Editing a Minibinder Against GTP Cyclohydrolase 1

Our target is GTP cyclohydrolase 1 from Actinomycetota, possibly a single domain of it: MVAGLAELLSCPAWEFTTFPNREGQHELVLARDVPFTSLCAHHLLPFSGTAHVGVIPGQRIAGLSKLARTVETFAARMQVQEELGQQIATFLEERLECRGVGVVLTAEHLCMTRRGVRALGSDTVTIACRGALRDDPAARAEFLQLAVPQVRRAA

We start from this 64-residue helical minibinder: DRRERVFRTLHTYAKNILRYAEKGDKRRALRYYRYFIRELEENGYEDKIEINRRFYEPIIDGVQ

Here is the predicted structure of the unmutated complex.
């Protein structure tokens, strides 16, 4: 089998500890507004933003700090934003054996706006989902509504 | 190994540039910026220097 995506992309320096889901928890768990900074593979320019990581538990659970550390661990590599999200989603799906995973990354990129254009102020949203958060429209909609900040309306 | 260490070092410097710029600490942002550029020079990434200067310098110069 595959030795695991983590080995191909560098192993984390810390252990991803999980626990049995003894209480039968199955509601969405969301680590929201996780800050990250990574370096773009093409130019080593930073891209920074926030990650929202949702999990529908299966047989195993992890603490919310472990979700944030996973984001930080993968971000500490040379990355493409879309691949960063997919790597996080795949890692969590494999380690938690969960019913669903969702990763939303919102980040600012210089690389997208190279034509003498502003690099700051624009952002890119990427979404990587697995299981129920990919396949169940209601679960996916709930996750995205919680993970993507609503535009505040003026009163 | 060596490439991984270089990327981790660049990543750390980049985070500190942005963090200290956001905090309004221009001196520390500049210090890590110089470290970042030096690391590029020393590790064969000279072709990335100009685009990184264009990215970071407005951010640092905009610190009050």
């Amino acid at each position: 089998m595959v030795a695991g995506l983590a080995e191909l992309l560098s192993c984390p320096a810390w252990e991803f500890t999980t626990f049995p889901n003894r209480e039968g928890q199955h509601e969405l768990v969301l680590a929201r507004d996780v800050p990250f900074t990574s370096l773009c593979a093409h130019h080593l320019l930073p891209f920074s933003g926030t990650a929202h990581v949702g999990v529908i538990p299966g047989q195993r659970i992890a603490g919310l700090s472990k979700l944030a550390r996973t984001v930080e661990t993968f971000a500490a590599r040379m990355q493409v934003q879309e691949e960063l999200g997919q790597q996080i989603a795949t890692f969590l799906e494999e380690r938690l054996e969960c019913r669903g995973v969702g990763v939303v990354l919102t980040a600012e990129h210089l690389c997208m706006t190279r034509r003498g254009v502003r690099a700051l102020g624009s952002d890119t949203v990427t979404i990587a989902c697995r299981g129920a958060l990919r396949d169940d429209p209601a679960a996916r909609a709930e996750f995205l509504q919680l993970a993507v900040p609503q535009v505040r309306r003026a009163a | 190994d060596r490439r991984e260490r270089v990327f981790r070092t660049l990543h750390t410097y980049a985070k500190n540039i942005l963090r200290y710029a956001e905090k309004g600490d221009k001196r520390r942002a500049l210090r890590y910026y110089r470290y970042f550029i030096r690391e590029l020079e020393e590790n064969g990434y000279e072709d990335k220097i100009e685009i990184n200067r264009r990215f970071y310098e407005p951010i640092i110069d905009g610190v009050q």

The site on the target includes strand residues Thr37 to Leu39 and Leu44 to Pro46, loop residues His42, His43 and Ala76 to Met78, and helical Ala75 and Leu110. The binder faces it with helices 1 and 3. Every structure and outcome here comes from computation, and none from experiment. Each round edits the binder and compares the result with the current lead, at first the starting design.

We begin with I59T, on helix 3, where the isoleucine has no lasting contact with the target. The edit is predicted to be harmless but no help, and we leave it behind. Threonine makes no contact either, which probably explains the indifference.

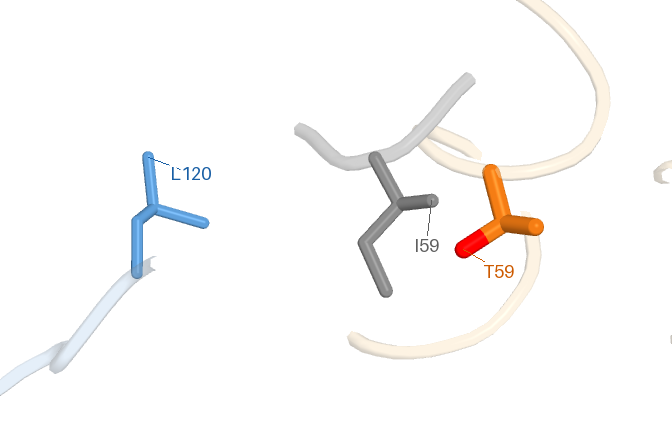
I59T is shown near target Leu120, with the old side chain in gray, the new one in orange and target residues in blue. Here and below, any dashes link polar atoms that lie close in one sampled model; the description keeps to bonds found in a majority of the models.

Round two pairs A14L with N52Y. Binder Ala14, on helix 1, grazes target Leu39, while binder Asn52, on helix 3, hydrogen-bonds to the backbone of target His43. The pair ranks far worse, and the binder cannot be placed reliably. Both side chains grow, so crowding is plausible, as is loss of the hydrogen bond.

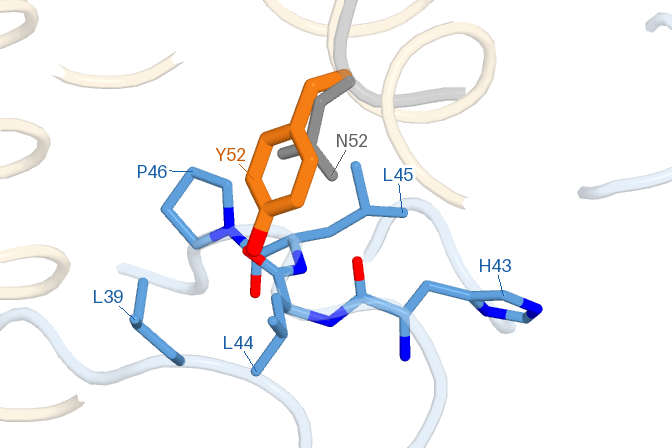
N52Y is overlaid on the earlier pose, beside target Leu39 and His43 to Pro46.

Next come F7M, L18P, L40I and I59V. On helix 1, binder Phe7 rests against target Leu44 and Met78, and binder Leu18 against target Pro46. Binder Leu40, on helix 2, brushes target Leu44, and position 59 is out of contact. This set is expected to reduce affinity sharply. No trustworthy complex emerges. Proline lacks the backbone NH that a helix relies on, making L18P a suspect, though it is not tested alone.

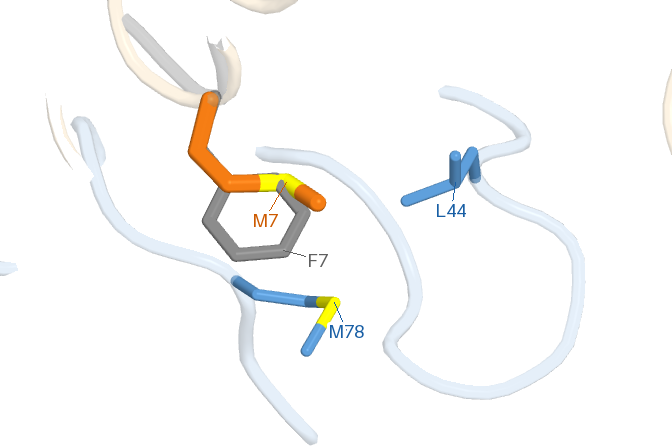
F7M appears on the earlier pose with target Leu44 and Met78.

Round four combines L10Y, K15P, I51L and F55Y. On helix 1, binder Leu10 skims target Leu39 and Leu44, and binder Lys15 meets target Thr37. On helix 3, binder Ile51 lies against target His43 and Leu45, and binder Phe55 against target Leu45, Pro46 and Leu110. The variant ranks much worse, with no dependable placement. A proline within a helix could again be responsible, as could a hydroxyl pushed into a greasy patch.

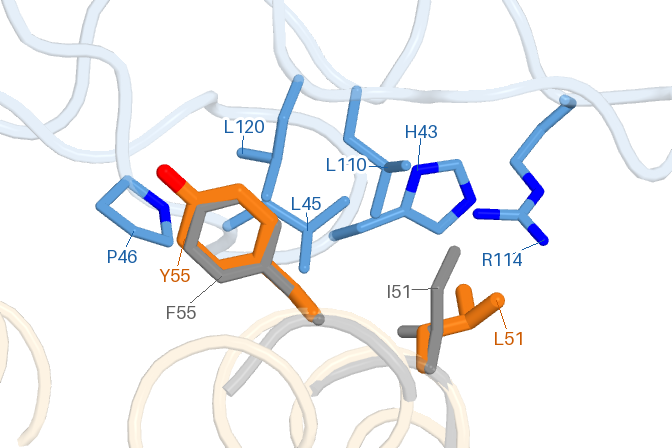
F55Y and I51L are set on the earlier pose, near target His43, Leu45, Pro46 and Leu110.

Now consider E4G, Y45E, K48E and I59V. Binder Tyr45 and Lys48, on helix 3, lean on target Leu44 and His43 respectively, while binder Glu4 and Ile59 have no regular partner. Together the edits are predicted to be harmful. Binder Glu48 adds a hydrogen bond to target His43, but binder Glu45 hardly reaches target Leu44. Trading an aromatic cover on leucine for a charge may cost more than the bond returns, and glycine may loosen helix 1.

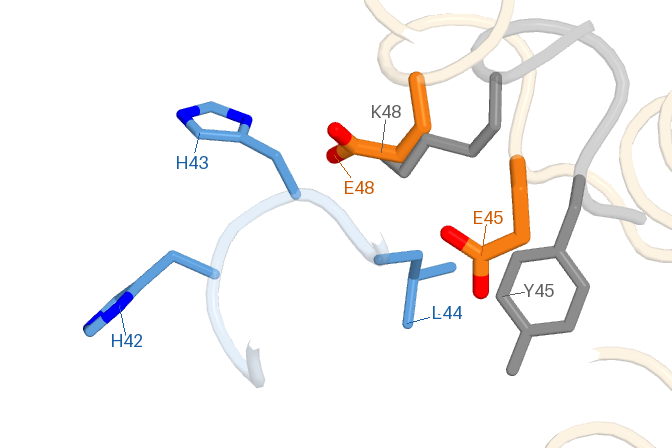
K48E and Y45E are drawn with target His42, His43 and Leu44.

Round six is F36P alone, in helix 2, where the phenylalanine only grazes target Leu44. It ranks worse. The proline touches nothing on the target, and the binder repositions. Its Leu10 settles against target Leu44, but its Leu18 leaves target Pro46 and its Asn52 loses the bond to target His43. A distorted supporting helix probably unsettles the helices that do the binding.

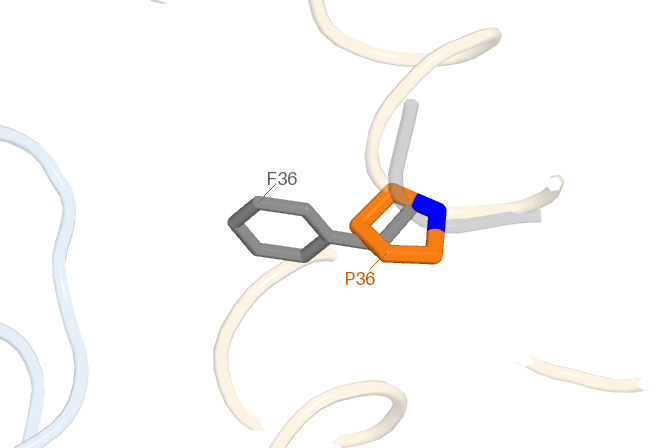
F36P is shown with the old binder overlaid on the new pose and no target residue near enough to draw.

With F7T we return to the helix 1 phenylalanine that lies against target Leu44 and Met78. The edit is expected to enhance affinity, and this design becomes the current lead. Threonine keeps target Met78 and trades Leu44 for Arg77. Binder Tyr45 now reaches target Met78 and binder Lys48 reaches target Leu44, although binder His11 gives up a hydrogen bond to the backbone of target Ala75. The smaller side chain seems to make room for its neighbors to close in.

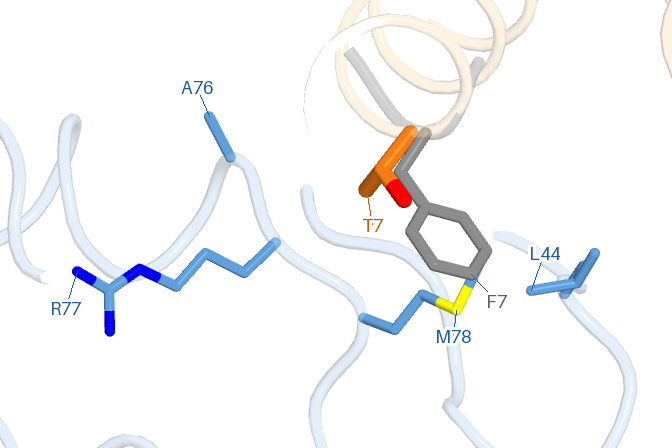
F7T is seen among target Leu44, Ala76, Arg77 and Met78.

Round eight tries N52A, at the asparagine bonded to the backbone of target His43. The predicted harm is large. Alanine makes no contact, and the binder moves. Because this edit comes alone, it argues that the asparagine's amide anchors helix 3, something a methyl group cannot do. That also fits the earlier result with tyrosine here.

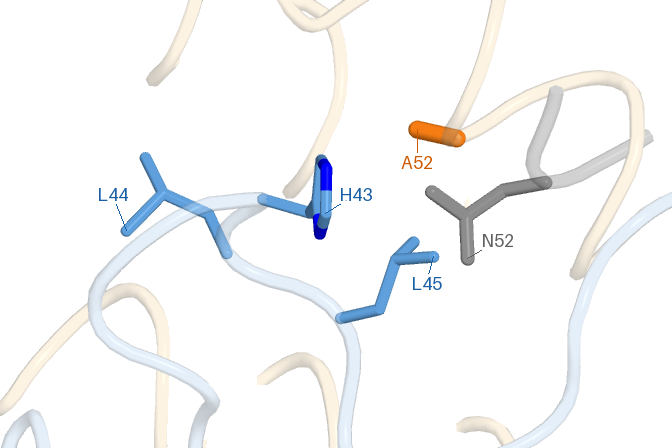
N52A is shown beside target His43, Leu44 and Leu45.

Then come L18Y and K48H. Binder Leu18 sits against target Pro46, and binder Lys48 runs along target His43 and Leu44. The result ranks far below the current lead, and its position on the target is uncertain. Rigid rings may fit poorly where aliphatic chains lay, but we cannot tell which edit matters.

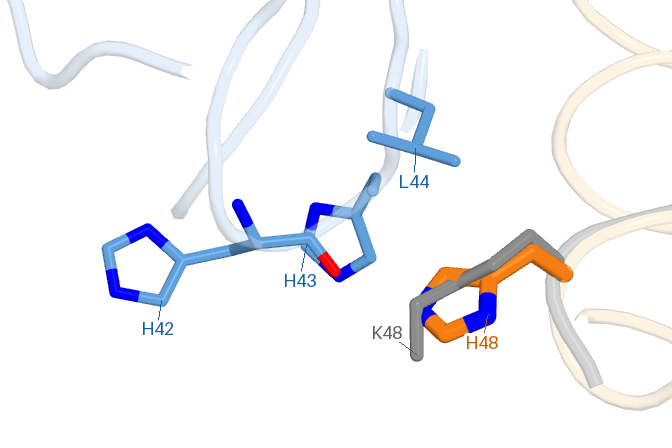
K48H is superimposed on the earlier pose, with target His42, His43 and Leu44.

Round ten makes E4Q and H11T on helix 1. Binder Glu4 brushes target Ser10. Binder His11 hydrogen-bonds to the backbone of target Thr37 and touches target Ser38, Leu39 and Ala76. Affinity is expected to fall. The glutamine finds no partner, and the threonine retains only target Leu39 and Ala76. It is probably too short to reach the strand's backbone.

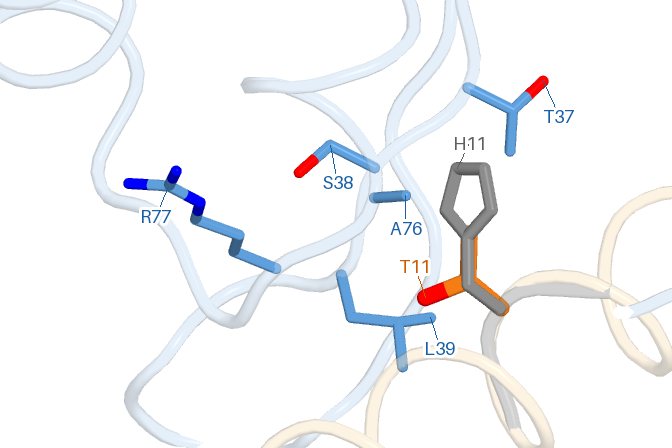
H11T is drawn with target Thr37, Ser38, Leu39, Ala76 and Arg77, the old binder overlaid on the new pose.

H11S edits the same histidine by itself, with the same contacts at stake. It ranks far worse. Serine also keeps target Leu39 and Ala76 while losing Ser38 and the bond to Thr37. A hydroxyl apparently cannot replace a ring that both fills space and bonds at a distance. The contacts do not explain why this drop exceeds the previous one.

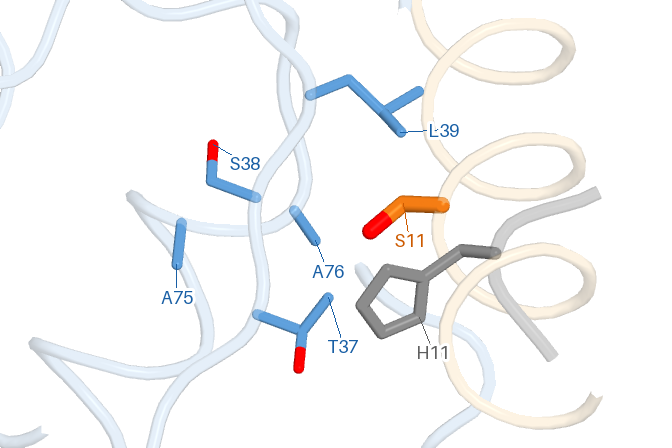
H11S appears with target Thr37, Ser38, Leu39, Ala75 and Ala76.

Round twelve brings K15N and Y56M. Binder Lys15 rests on target Thr37, and binder Tyr56, on helix 3, on target Pro46. The combination is predicted to be harmful. The asparagine hydrogen-bonds to target Thr37 and the methionine keeps target Pro46, while binder Ala14 and Ile59 pick up target Pro46 and Leu110 respectively. However, binder His11 slips off target Ser38 and Leu39, and binder Leu18 off target Pro46. Those losses may outweigh the gains.

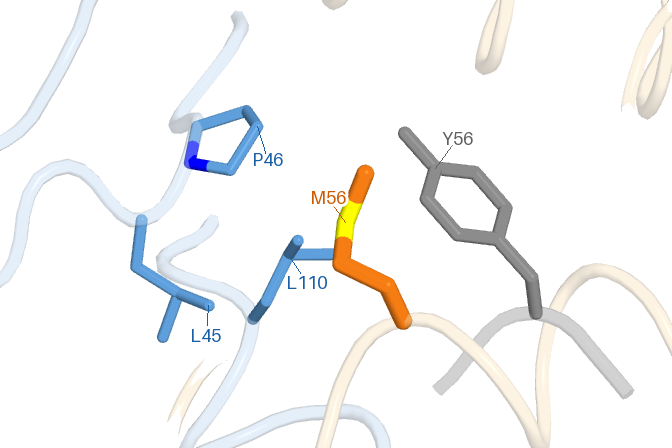
Y56M is pictured with target Leu45, Pro46 and Leu110.

Next are L18I, L40M, I51E and Y56E. Binder Leu18 and Tyr56 both touch target Pro46, binder Ile51 touches target His43 and Leu45, and binder Leu40 skims target Leu44. A steep loss of affinity is predicted, and no credible arrangement is found. Placing carboxylates against a largely nonpolar surface is a likely cause, since they would shed water with little in return.

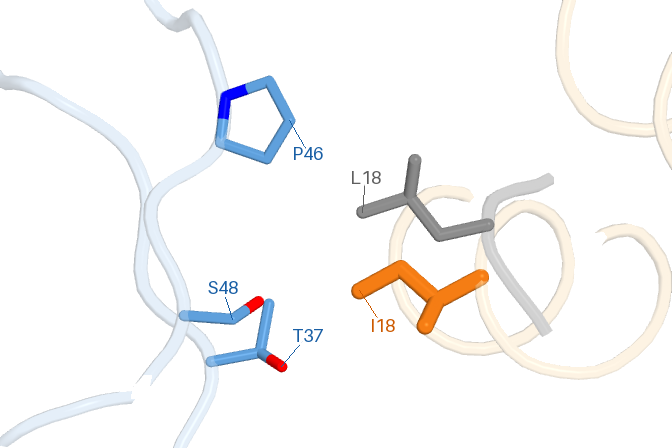
L18I is laid over the earlier pose, near target Thr37, Pro46 and Ser48.

Round fourteen joins R8Q, K15M, K23R and Y32F. Binder Arg8 grazes target Ala76, binder Lys15 lies on target Thr37, and binder Lys23 and Tyr32, on helices 1 and 2, are out of contact. The design ranks better, and all four edits pass into the current lead. The glutamine lightly touches target Ala76 and Arg77, the methionine keeps target Thr37, and the other two still make no contact. As the binder resettles, its Glu4 forms a salt bridge with target Arg77, while its Thr7 leaves that arginine and its Tyr45 leaves target Met78. Removing positive charge near Arg77 may help, but no edit can be credited individually.

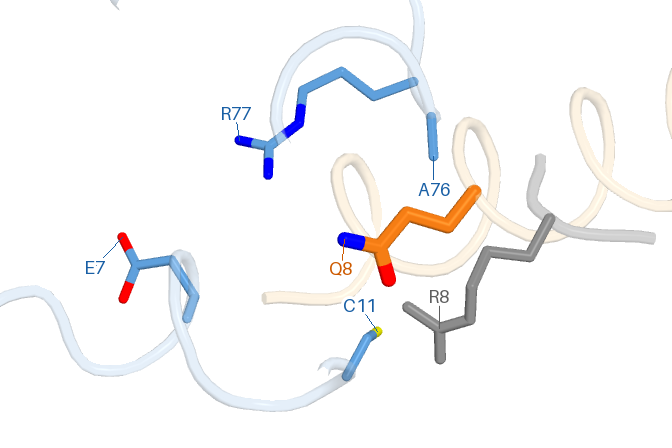
R8Q is shown with target Glu7, Cys11, Ala76 and Arg77.

Now take E4I, L10M, L18F and L40H. Binder Glu4 holds that salt bridge, binder Leu18 touches target Pro46, and binder Leu10 and Leu40 brush target Leu44, with Leu10 also skimming target Leu39. This variant ranks much worse. The new side chains meet target Leu8, Met78, Pro46 and Leu44 respectively, and helix 1 gains further contacts with target Arg77 and Met78, including a hydrogen bond between backbones. But the salt bridge is gone, binder Lys48 and Ile51 both leave target His43, and Ile51 leaves target Leu45 too. Gains on helix 1 seem unable to pay for a loosened helix 3.

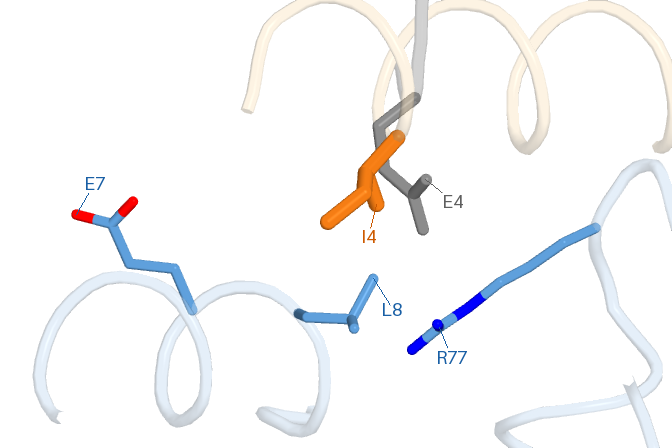
E4I is drawn beside target Glu7, Leu8 and Arg77.

Round sixteen pairs E4M with F55M, replacing the partner of target Arg77 and the ring against target Leu45, Pro46 and Leu110. The edits are expected to reduce affinity greatly. Both methionines keep the same neighbors, yet the one at position 4 cannot form a salt bridge, and the one at 55 may cover its patch less fully than a flat ring. Either could account for the drop.

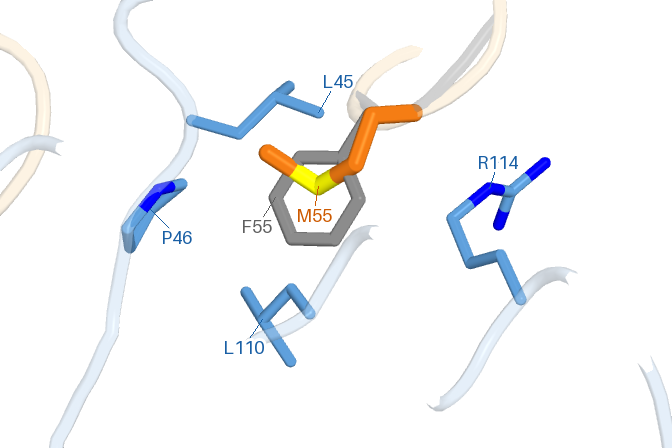
F55M appears with target Leu45, Pro46, Leu110 and Arg114, the old binder superimposed on the new pose.

T7V changes the binder threonine that now touches target Met78. It ranks about level, so the current lead keeps threonine. Valine touches target Arg77 as well as Met78, while binder Glu4 loses its salt bridge and binder Lys48 loses target Leu44. The two side chains have similar shapes, suggesting that compact size matters more here than the hydroxyl. The tie also cautions us against treating the salt bridge as indispensable.

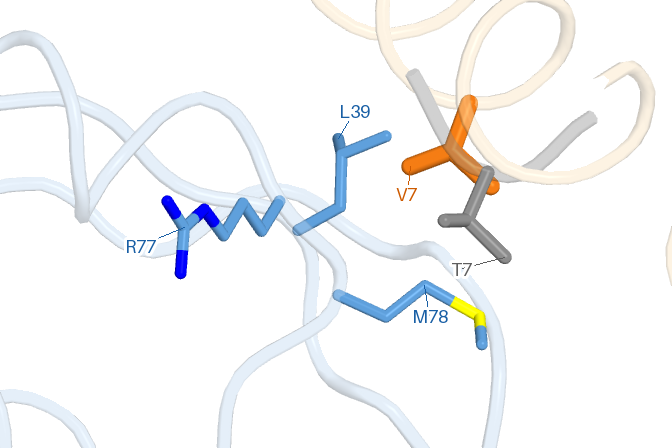
T7V is seen with target Leu39, Arg77 and Met78.

Round eighteen tries D1K and M15T. Binder Asp1, at the chain's tip, grazes target Glu7, and binder Met15 rests on target Thr37. The pair is predicted to be harmful. The lysine finds no partner, and the threonine scarcely reaches target Thr37. Together with the asparagine variant, this hints that position 15 prefers a long side chain, although neither edit came alone.

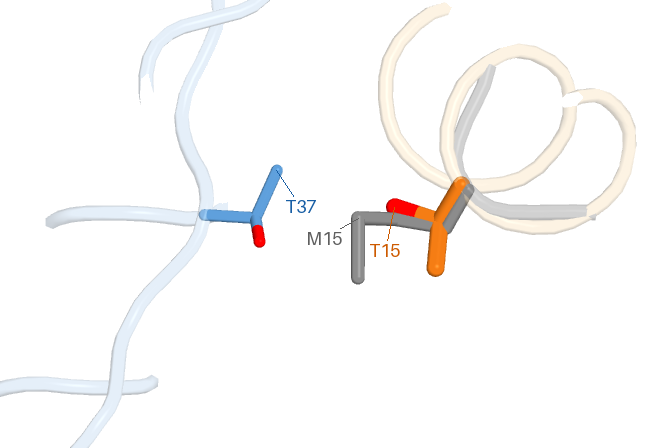
M15T is shown beside target Thr37, with the old binder overlaid on the new pose.

Round nineteen makes R3E and E4D at the start of helix 1. Binder Arg3 brushes target Met78, and binder Glu4 is salt-bridged to target Arg77. The design ranks better and becomes the current lead. Binder Glu3 lies against target Met78, and binder Asp4 keeps the salt bridge while nestling against target Arg77. Binder Thr7 regains that arginine and hydrogen-bonds to the backbone of target Met78. A shorter acid and less positive charge may draw the helix closer to this loop, though the two effects cannot be separated.

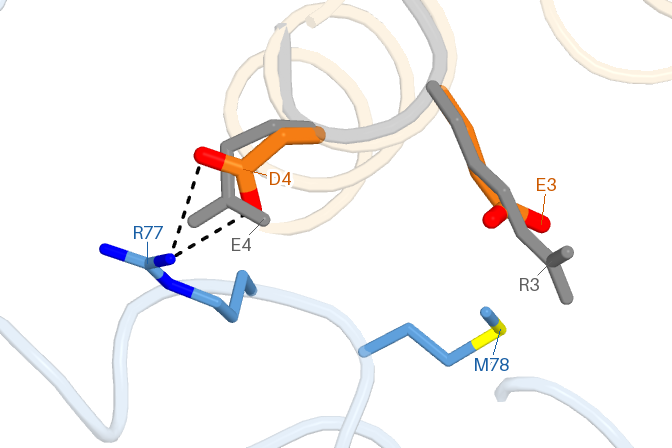
E4D and R3E are drawn with target Arg77 and Met78, the old binder overlaid on the new pose.

That design is the best overall. It carries R3E, E4D, F7T, R8Q, K15M, K23R and Y32F, ranks far better than the start, and has a confidently predicted interface. Its sequence is: DREDRVTQTLHTYAMNILRYAERGDKRRALRFYRYFIRELEENGYEDKIEINRRFYEPIIDGVQ

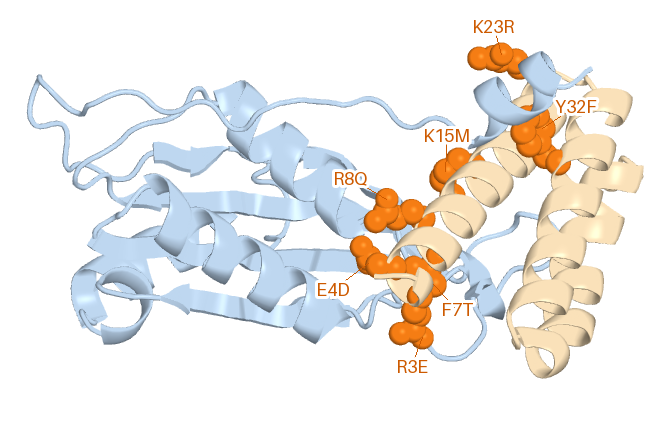
The whole final complex shows the target in pale blue, the binder in pale orange, and side chains that differ from the start as orange spheres.

So what does this target want? The predictions favor two polar anchors to its backbone: binder His11 bonding to target Thr37, and binder Asn52 bonding to target His43. Single edits support both. They also favor a compact threonine or valine at binder position 7, next to target Arg77 and Met78.

The remaining preferences rest on combined edits and are less certain. On helix 1, the predictions favor acids at binder positions 3 and 4 and a neutral glutamine at 8 around that same loop, with a long side chain at 15 over target Thr37. On helix 3, they favor keeping binder Tyr45, Lys48, Ile51, Phe55 and Tyr56, whose rings and carbon chains cover target His43 to Pro46 and Leu110. They disfavor prolines in the helices, acids against that largely nonpolar stretch, shortened anchors, and new contacts bought by pulling the established ones apart.